# Minibinder substitutions against a Cro/C1-type helix-turn-helix domain-containing protein

The target was a Cro/C1-type helix-turn-helix domain-containing protein.

Target sequence: MFAQNIKKLRKQYGYTQTQMAEKLGVAKTTYASYEQDRRTPDTNIQNKIADLFETSLDALHGREKLNEVEVESLFFNHIEGLNELPKEEQDRIIQNLLEQGAFLVERSKRNNI

Starting binder: SEFKAAGRSFRAALEVIRNGTEAEREAFLRQLEEKVAELKRNGASRSIIRVYEFILLIYKFLLEEKRAQQQ

Predicted starting complex, target first:
Amino acid sequence: MFAQNIKKLRKQYGYTQTQMAEKLGVAKTTYASYEQDRRTPDTNIQNKIADLFETSLDALHGREKLNEVEVESLFFNHIEGLNELPKEEQDRIIQNLLEQGAFLVERSKRNNI
Amino acid sequence: SEFKAAGRSFRAALEVIRNGTEAEREAFLRQLEEKVAELKRNGASRSIIRVYEFILLIYKFLLEEKRAQQQ
Repeated sequence: MFAQNIKKLRKQYGYTQTQMAEKLGVAKTTYASYEQDRRTPDTNIQNKIADLFETSLDALHGREKLNEVEVESLFFNHIEGLNELPKEEQDRIIQNLLEQGAFLVERSKRNNI
Repeated sequence: SEFKAAGRSFRAALEVIRNGTEAEREAFLRQLEEKVAELKRNGASRSIIRVYEFILLIYKFLLEEKRAQQQ
């Protein structure tokens, strides 16, 4: 959710809503409506917010992508040499792999509406 | 050896997402689903079934992301 994310980032940076409005060139009431999810800023304002918080539009909208390099590394680190281990250790390692994969997918989905 | 075959399947899955056509991606999805079903029918070890379930989980999500980018 965009409104929730910009409110969180504003507080993390220590800015007031008035300071945000000044930085964005909008009225304070207009900025407050963004955080209340009553109004969506246009693309120009959204880009300014992303630049201000040193992030991306995708992150602001909660559209985090699954990191393919991380997932590939996770999988092959767990799978390499697995055949040479006792069955009990194989089962434990594979259970950990499945749990970590499910967590990564769930994290990516939780930031979408 | 089973785990090596699963590793090749995962590499193929990532390649198909990166470089495949939509038809190839759909065909690969069906192949993964059939592989999991086949392993279950044939009483394969829980370990190898769960490895393919991981591959299927990741592939489905990457496929959804790829389709969203194109629509």

All structures and binding outcomes described here were computed predictions rather than measurements.

## L57→M

L57→M, in the binder's third helix, was expected to enhance affinity greatly. Leucine had touched target A102 and V105, whereas methionine lay against G101 and A102. Its flexible, unbranched chain may have fitted better into the shallow space beside these small residues. This variant became the baseline.

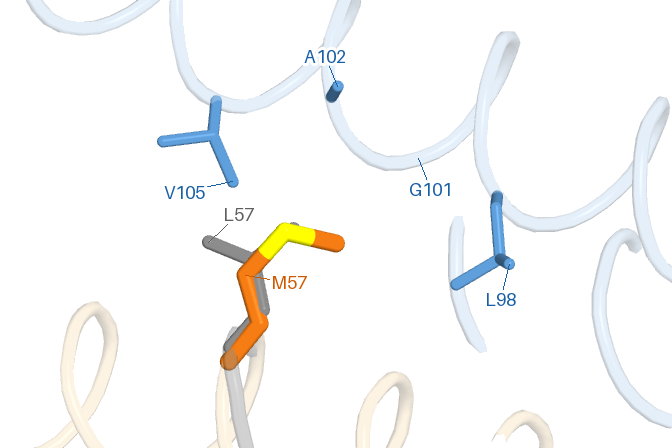
L57→M beside target G101, A102 and V105, with the old side chain gray, the new one orange and target residues blue. Only one of the repeated predictions is pictured each time, with dashes for its possible hydrogen bonds; the discussion ignores those that don't recur across predictions.

## F3→L and G7→K

Together, F3→L and G7→K in the first helix were expected to reduce affinity sharply. Leucine kept phenylalanine's contacts with target L82 and N83 but lost Q90. Glycine had only grazed target F75 and F76, while lysine pressed against F76 and I79, perhaps an unfavorable setting for a charge. The pair was discarded.

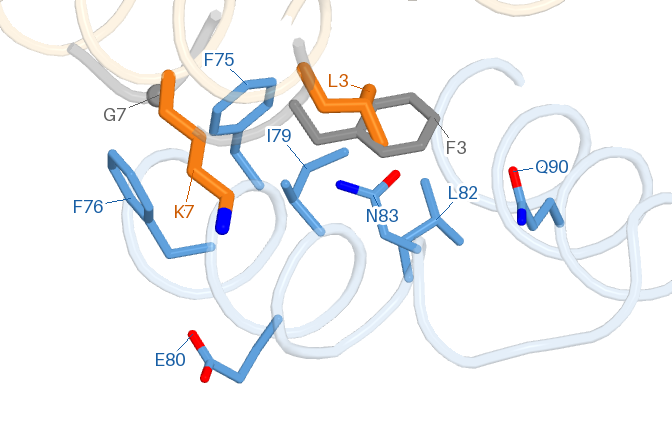
F3→L and G7→K near target F76, I79, L82 and N83.

## R50→E, F61→L and E65→Q

Expected affinity hardly moved with R50→E, F61→L and E65→Q, all in the third helix. Position 50 lost target I94 and a hydrogen bond to Q95, retaining L98. Position 61 lost target S108, and position 65 lost K65 but kept its hydrogen bond to the L66 backbone. Binder M57 also left target A102. These contacts seemed dispensable, though opposing effects could have cancelled. The baseline stayed unchanged.

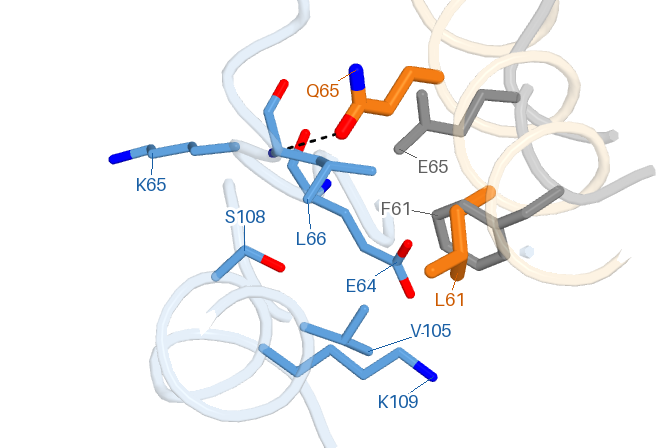
F61→L and E65→Q near target K65, L66, V105 and S108.

## S47→R and I55→V

The third-helix pair S47→R and I55→V was expected to enhance affinity. Serine had hydrogen-bonded to target D91. Arginine formed a salt bridge there and stretched along K87, Q90 and I94, despite sharing the lysine's charge. Valine preserved the contact with target F75, and binder F54 gained target L74. This variant could not apportion the benefit, and both substitutions entered the baseline.

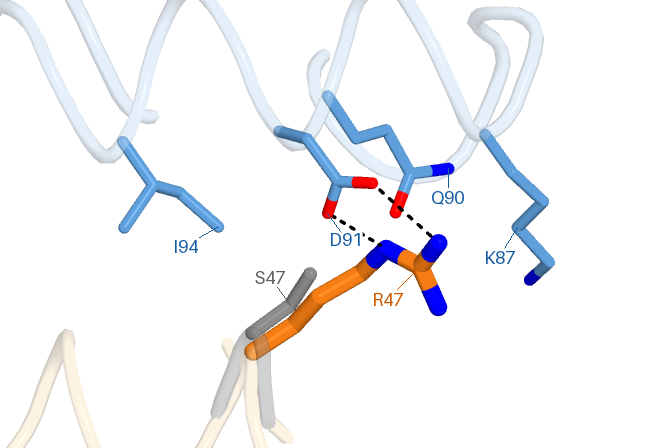
S47→R among target K87, Q90, D91 and I94.

## R47→W

On its own, R47→W was expected to reduce affinity severely. The complex could not be modelled reliably, so tryptophan's contacts were unknown. It could not reproduce arginine's salt bridge to target D91, and its rigid rings may have been too bulky beside Q90 and I94. Arginine was retained.

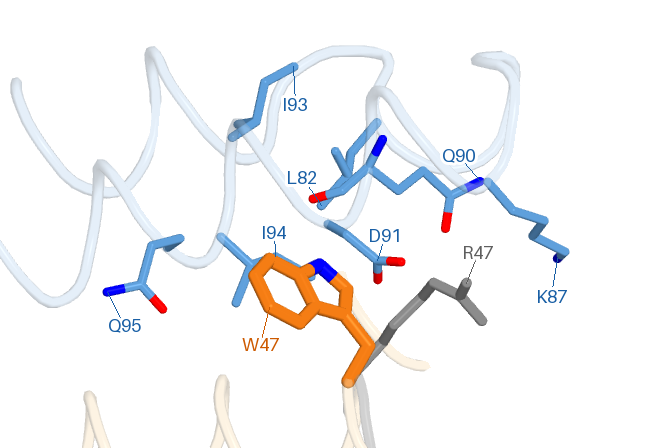
R47→W, overlaid on the earlier pose, near target K87, Q90, D91 and I94.

## R47→W, E65→Q and Q69→E

A large drop in affinity was expected from R47→W with E65→Q and Q69→E. Binder E65 and Q69, near the C-terminus, had both touched target K65, but the variant yielded no dependable arrangement to compare. Tryptophan alone had done similar damage, so the other substitutions could not be judged. None was kept.

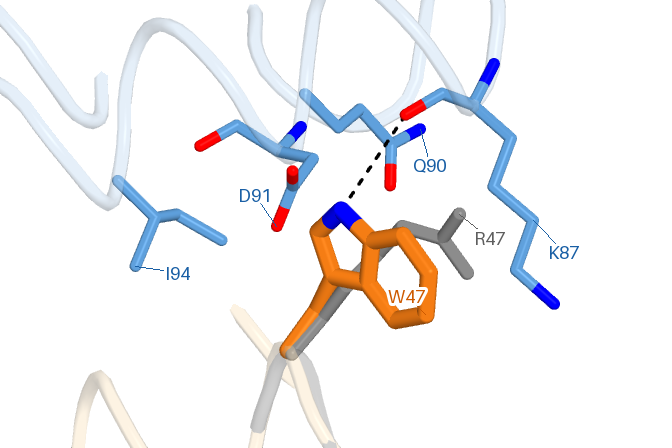
R47→W beside target K87, Q90, D91 and I94.

## G7→K

G7→K alone was expected to reduce affinity. Lysine again reached target F76 and I79, where glycine had left the surface almost untouched. The added contact probably did not repay the cost of crowding a charged chain against hydrophobic residues. Glycine stayed.

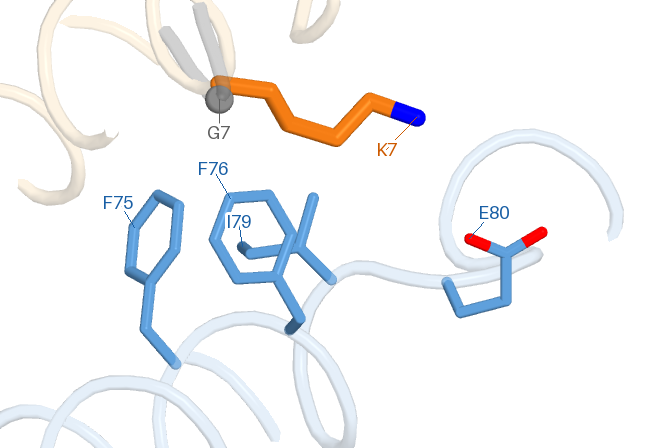
G7→K facing target F75, F76, I79 and E80.

## F3→L and R47→W

Combining F3→L with R47→W was expected to reduce affinity substantially. Binder F3 had rested against target L82, N83 and I94, but the variant's placement was too uncertain to read. Tryptophan was a sufficient explanation, leaving leucine's effect unresolved. The baseline stood.

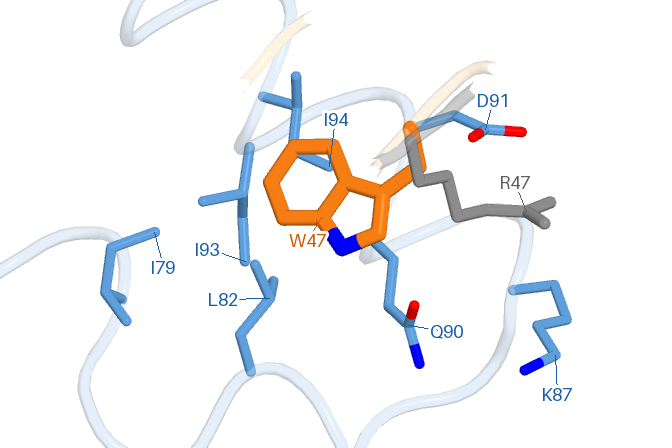
R47→W, superimposed on the earlier pose, near target L82, Q90, D91 and I94.

## A6→L, M57→W and F61→Y

Expected affinity fell steeply with A6→L, M57→W and F61→Y, and the variant was dropped. No trustworthy complex emerged. All three enlarged a side chain: A6 had skimmed target F75, M57 had met G101 and A102, and F61 had lain among L66, V105, S108 and K109. Crowding was plausible, but no single substitution could be blamed.

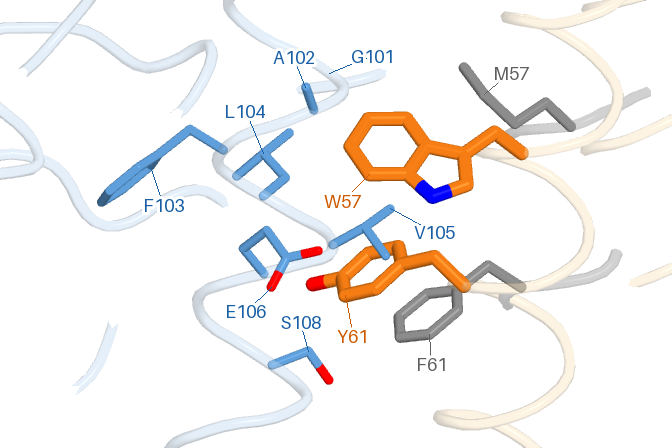
M57→W and F61→Y along target G101, A102, V105 and S108.

## E65→Q

E65→Q by itself was expected to leave affinity essentially unchanged. Glutamine lost a hydrogen bond to target S108 but still touched K65 and L66 and bonded to the L66 backbone. The negative charge thus appeared unnecessary. The baseline kept glutamate.

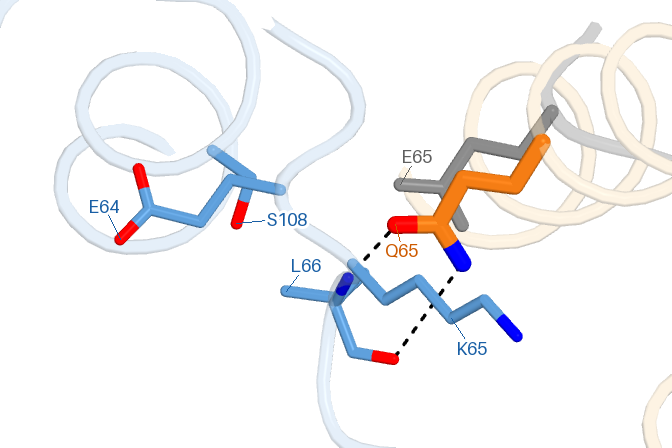
E65→Q near target K65, L66 and S108.

## F3→L, F61→A and E65→Q

Affinity was expected to rise with F3→L, F61→A and E65→Q. Leucine kept target L82 and exchanged N83 and I94 for I79, while alanine retained only V105. Glutamine preserved the bond to the target's L66 backbone. Binder E64 gained a salt bridge to target K109, although binder F10 lost F76 and R18 lost its bridge to E72.

Because E65→Q alone had been neutral, the benefit probably involved the smaller side chains at 3 or 61, which may have let the helices settle differently. All three were carried forward.

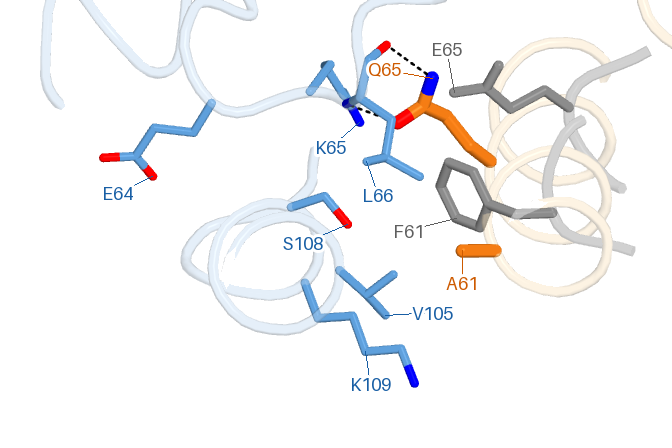
F61→A and E65→Q near target K65, L66, V105 and K109.

## R18→N, F54→M and E64→D

R18→N, F54→M and E64→D were expected to reduce affinity heavily and were not adopted. The binder could not be placed with confidence. R18 and E64 had formed salt bridges to target E68 and K109, and F54 had nestled among L74, F75, L97 and L98. Losing a charge, an aromatic ring or side-chain reach could each have mattered.

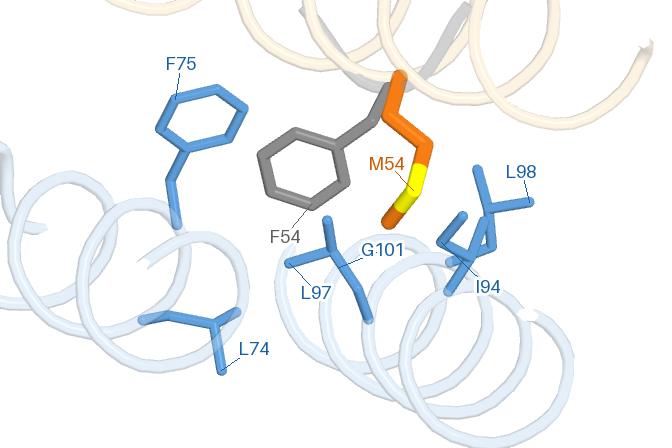
F54→M, laid over the earlier pose, among target L74, F75, L97 and L98.

## F10→H and I58→V

For F10→H with I58→V, expected affinity was far lower, and the binding arrangement was unresolved. Binder F10 had covered target V71, E72 and F75, with I58 also meeting V71. A more polar ring and a shorter chain may together have weakened this largely hydrophobic patch. Neither was retained.

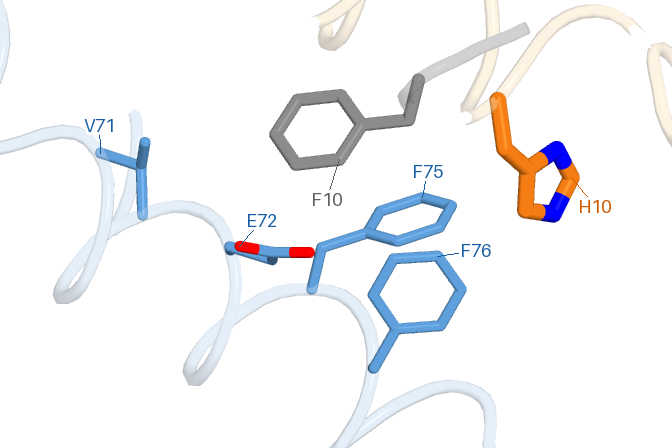
F10→H, overlaid on the earlier pose, near target V71, E72 and F75.

## L14→R and V51→W

The substitutions L14→R and V51→W were expected to reduce affinity markedly, and the baseline was kept. No reliable complex was obtained. Binder L14 had touched target E68 and E72, seemingly suitable partners for arginine. V51, however, had sat among target F75, I79 and I94, where tryptophan may not have fitted. The two effects were not separated.

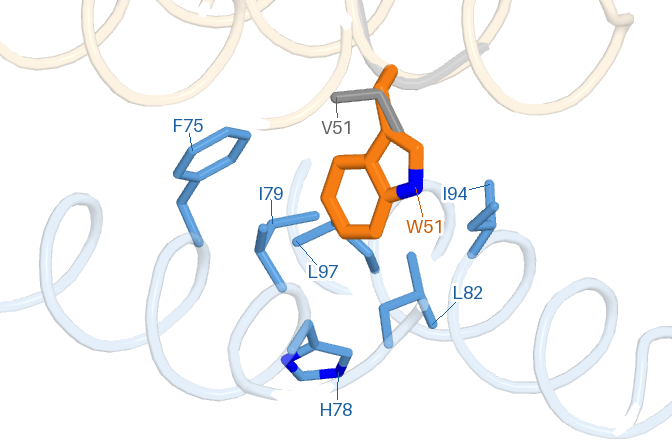
V51→W, superimposed on the earlier pose, among target F75, I79 and I94.

## R47→L

With R47→L, no clear change in affinity was expected. Leucine gave up the salt bridge to target D91, escaped the like charge of K87, kept Q90 and I94, and added L82. The bridge was therefore replaceable, which suggested that tryptophan's difficulty lay in its size or shape. Arginine remained in the baseline.

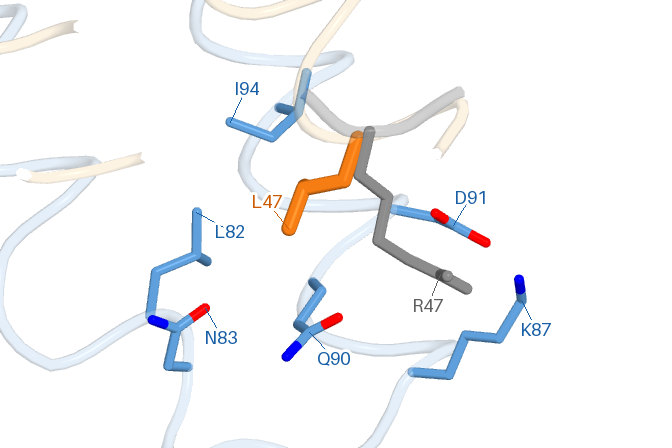
R47→L near target L82, Q90, D91 and I94.

## F10→M

F10→M was expected to hold affinity about level. Methionine kept target F75 and traded V71 and E72 for F76. A flexible hydrophobic chain could apparently stand in for the aromatic ring, but without an advantage it was not adopted.

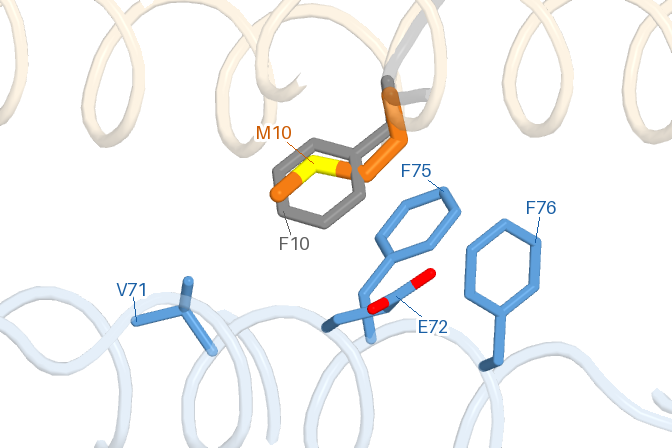
F10→M beside target V71, E72, F75 and F76.

## V55→I

Restoring isoleucine through V55→I made little difference to expected affinity. Both residues touched target F75, so the extra carbon seemed unimportant. This pointed to S47→R as the likelier source of their earlier joint gain, although the baseline had since changed. Valine stayed.

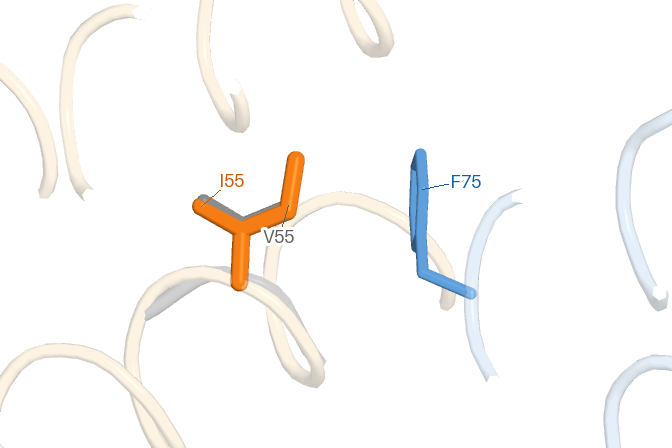
V55→I against target F75.

## G7→Y, V55→A and A61→G

A major reduction in affinity was expected from G7→Y, V55→A and A61→G. Tyrosine hydrogen-bonded to target E72 and spread over F75, F76 and I79. However, position 55 lost F75, and position 61 lost V105 and only brushed L66. Binder F54 gained target G101, while L3 lost I79 and R11 lost F76. Tyrosine may have displaced its neighbors, and glycine may have loosened the third helix. The set was discarded.

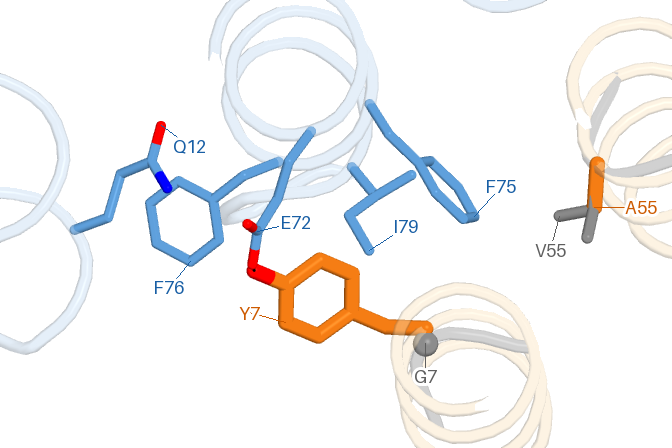
G7→Y and V55→A near target E72, F75, F76 and I79, with the old binder laid onto the new pose.

## M57→P and Q65→F

M57→P and Q65→F were expected to reduce affinity drastically, and no credible placement was found. Proline may have distorted the third helix opposite target G101 and A102. Phenylalanine's side chain could not supply glutamine's hydrogen bond to the target's L66 backbone. Either could have contributed, and neither was kept.

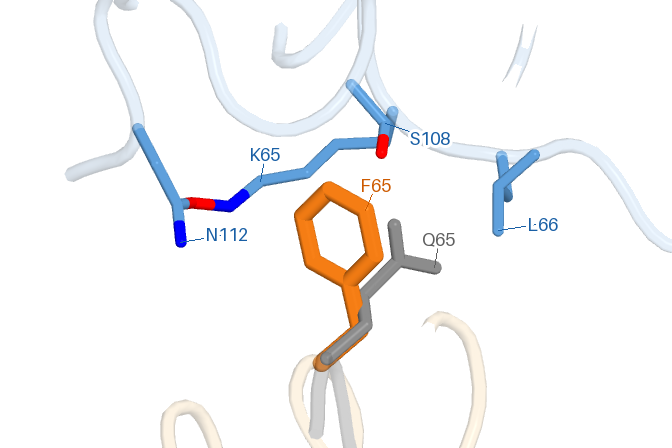
Q65→F, overlaid on the earlier pose, near target K65, L66 and S108.

## The final design

The best design carried F3→L, S47→R, I55→V, L57→M, F61→A and E65→Q. Its interface was modelled with confidence, and its expected affinity was far above that of the starting binder.

Final binder: SELKAAGRSFRAALEVIRNGTEAEREAFLRQLEEKVAELKRNGASRRIIRVYEFVLMIYKALLEQKRAQQQ

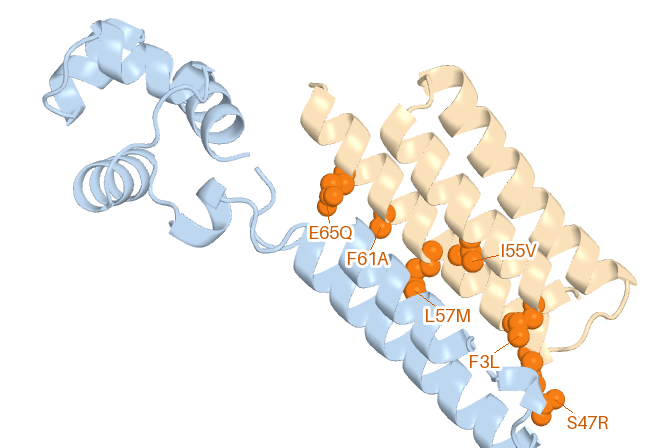
The final complex, with the target pale blue, the binder pale orange and the substituted side chains as orange spheres.

## What the predictions favored

The predictions favored a hydrophobic center built around target F75, supplied by binder F10, V51, F54 and V55, with L3 and I58 reaching target I79, L82 and V71. Methionine was tolerated at 10 and isoleucine at 55. The clearest single gain came from methionine at 57, opposite target G101 and A102. Position 47 accepted arginine or leucine, and alanine sufficed at 61.

Toward the edges, the final model used salt bridges from binder R18, R47 and E64 to target E68, D91 and K109. Either glutamate or glutamine at 65 could bond to the target's L66 backbone.

The predictions argued most directly against tryptophan at 47 and lysine at 7, where glycine was never bettered. Tyrosine at 7, histidine at 10, tryptophan at 51 or 57, methionine at 54 and proline at 57 warranted caution, though each was tried only alongside other substitutions. Overall, side chains that fitted the available space fared better than those that simply added bulk or contacts.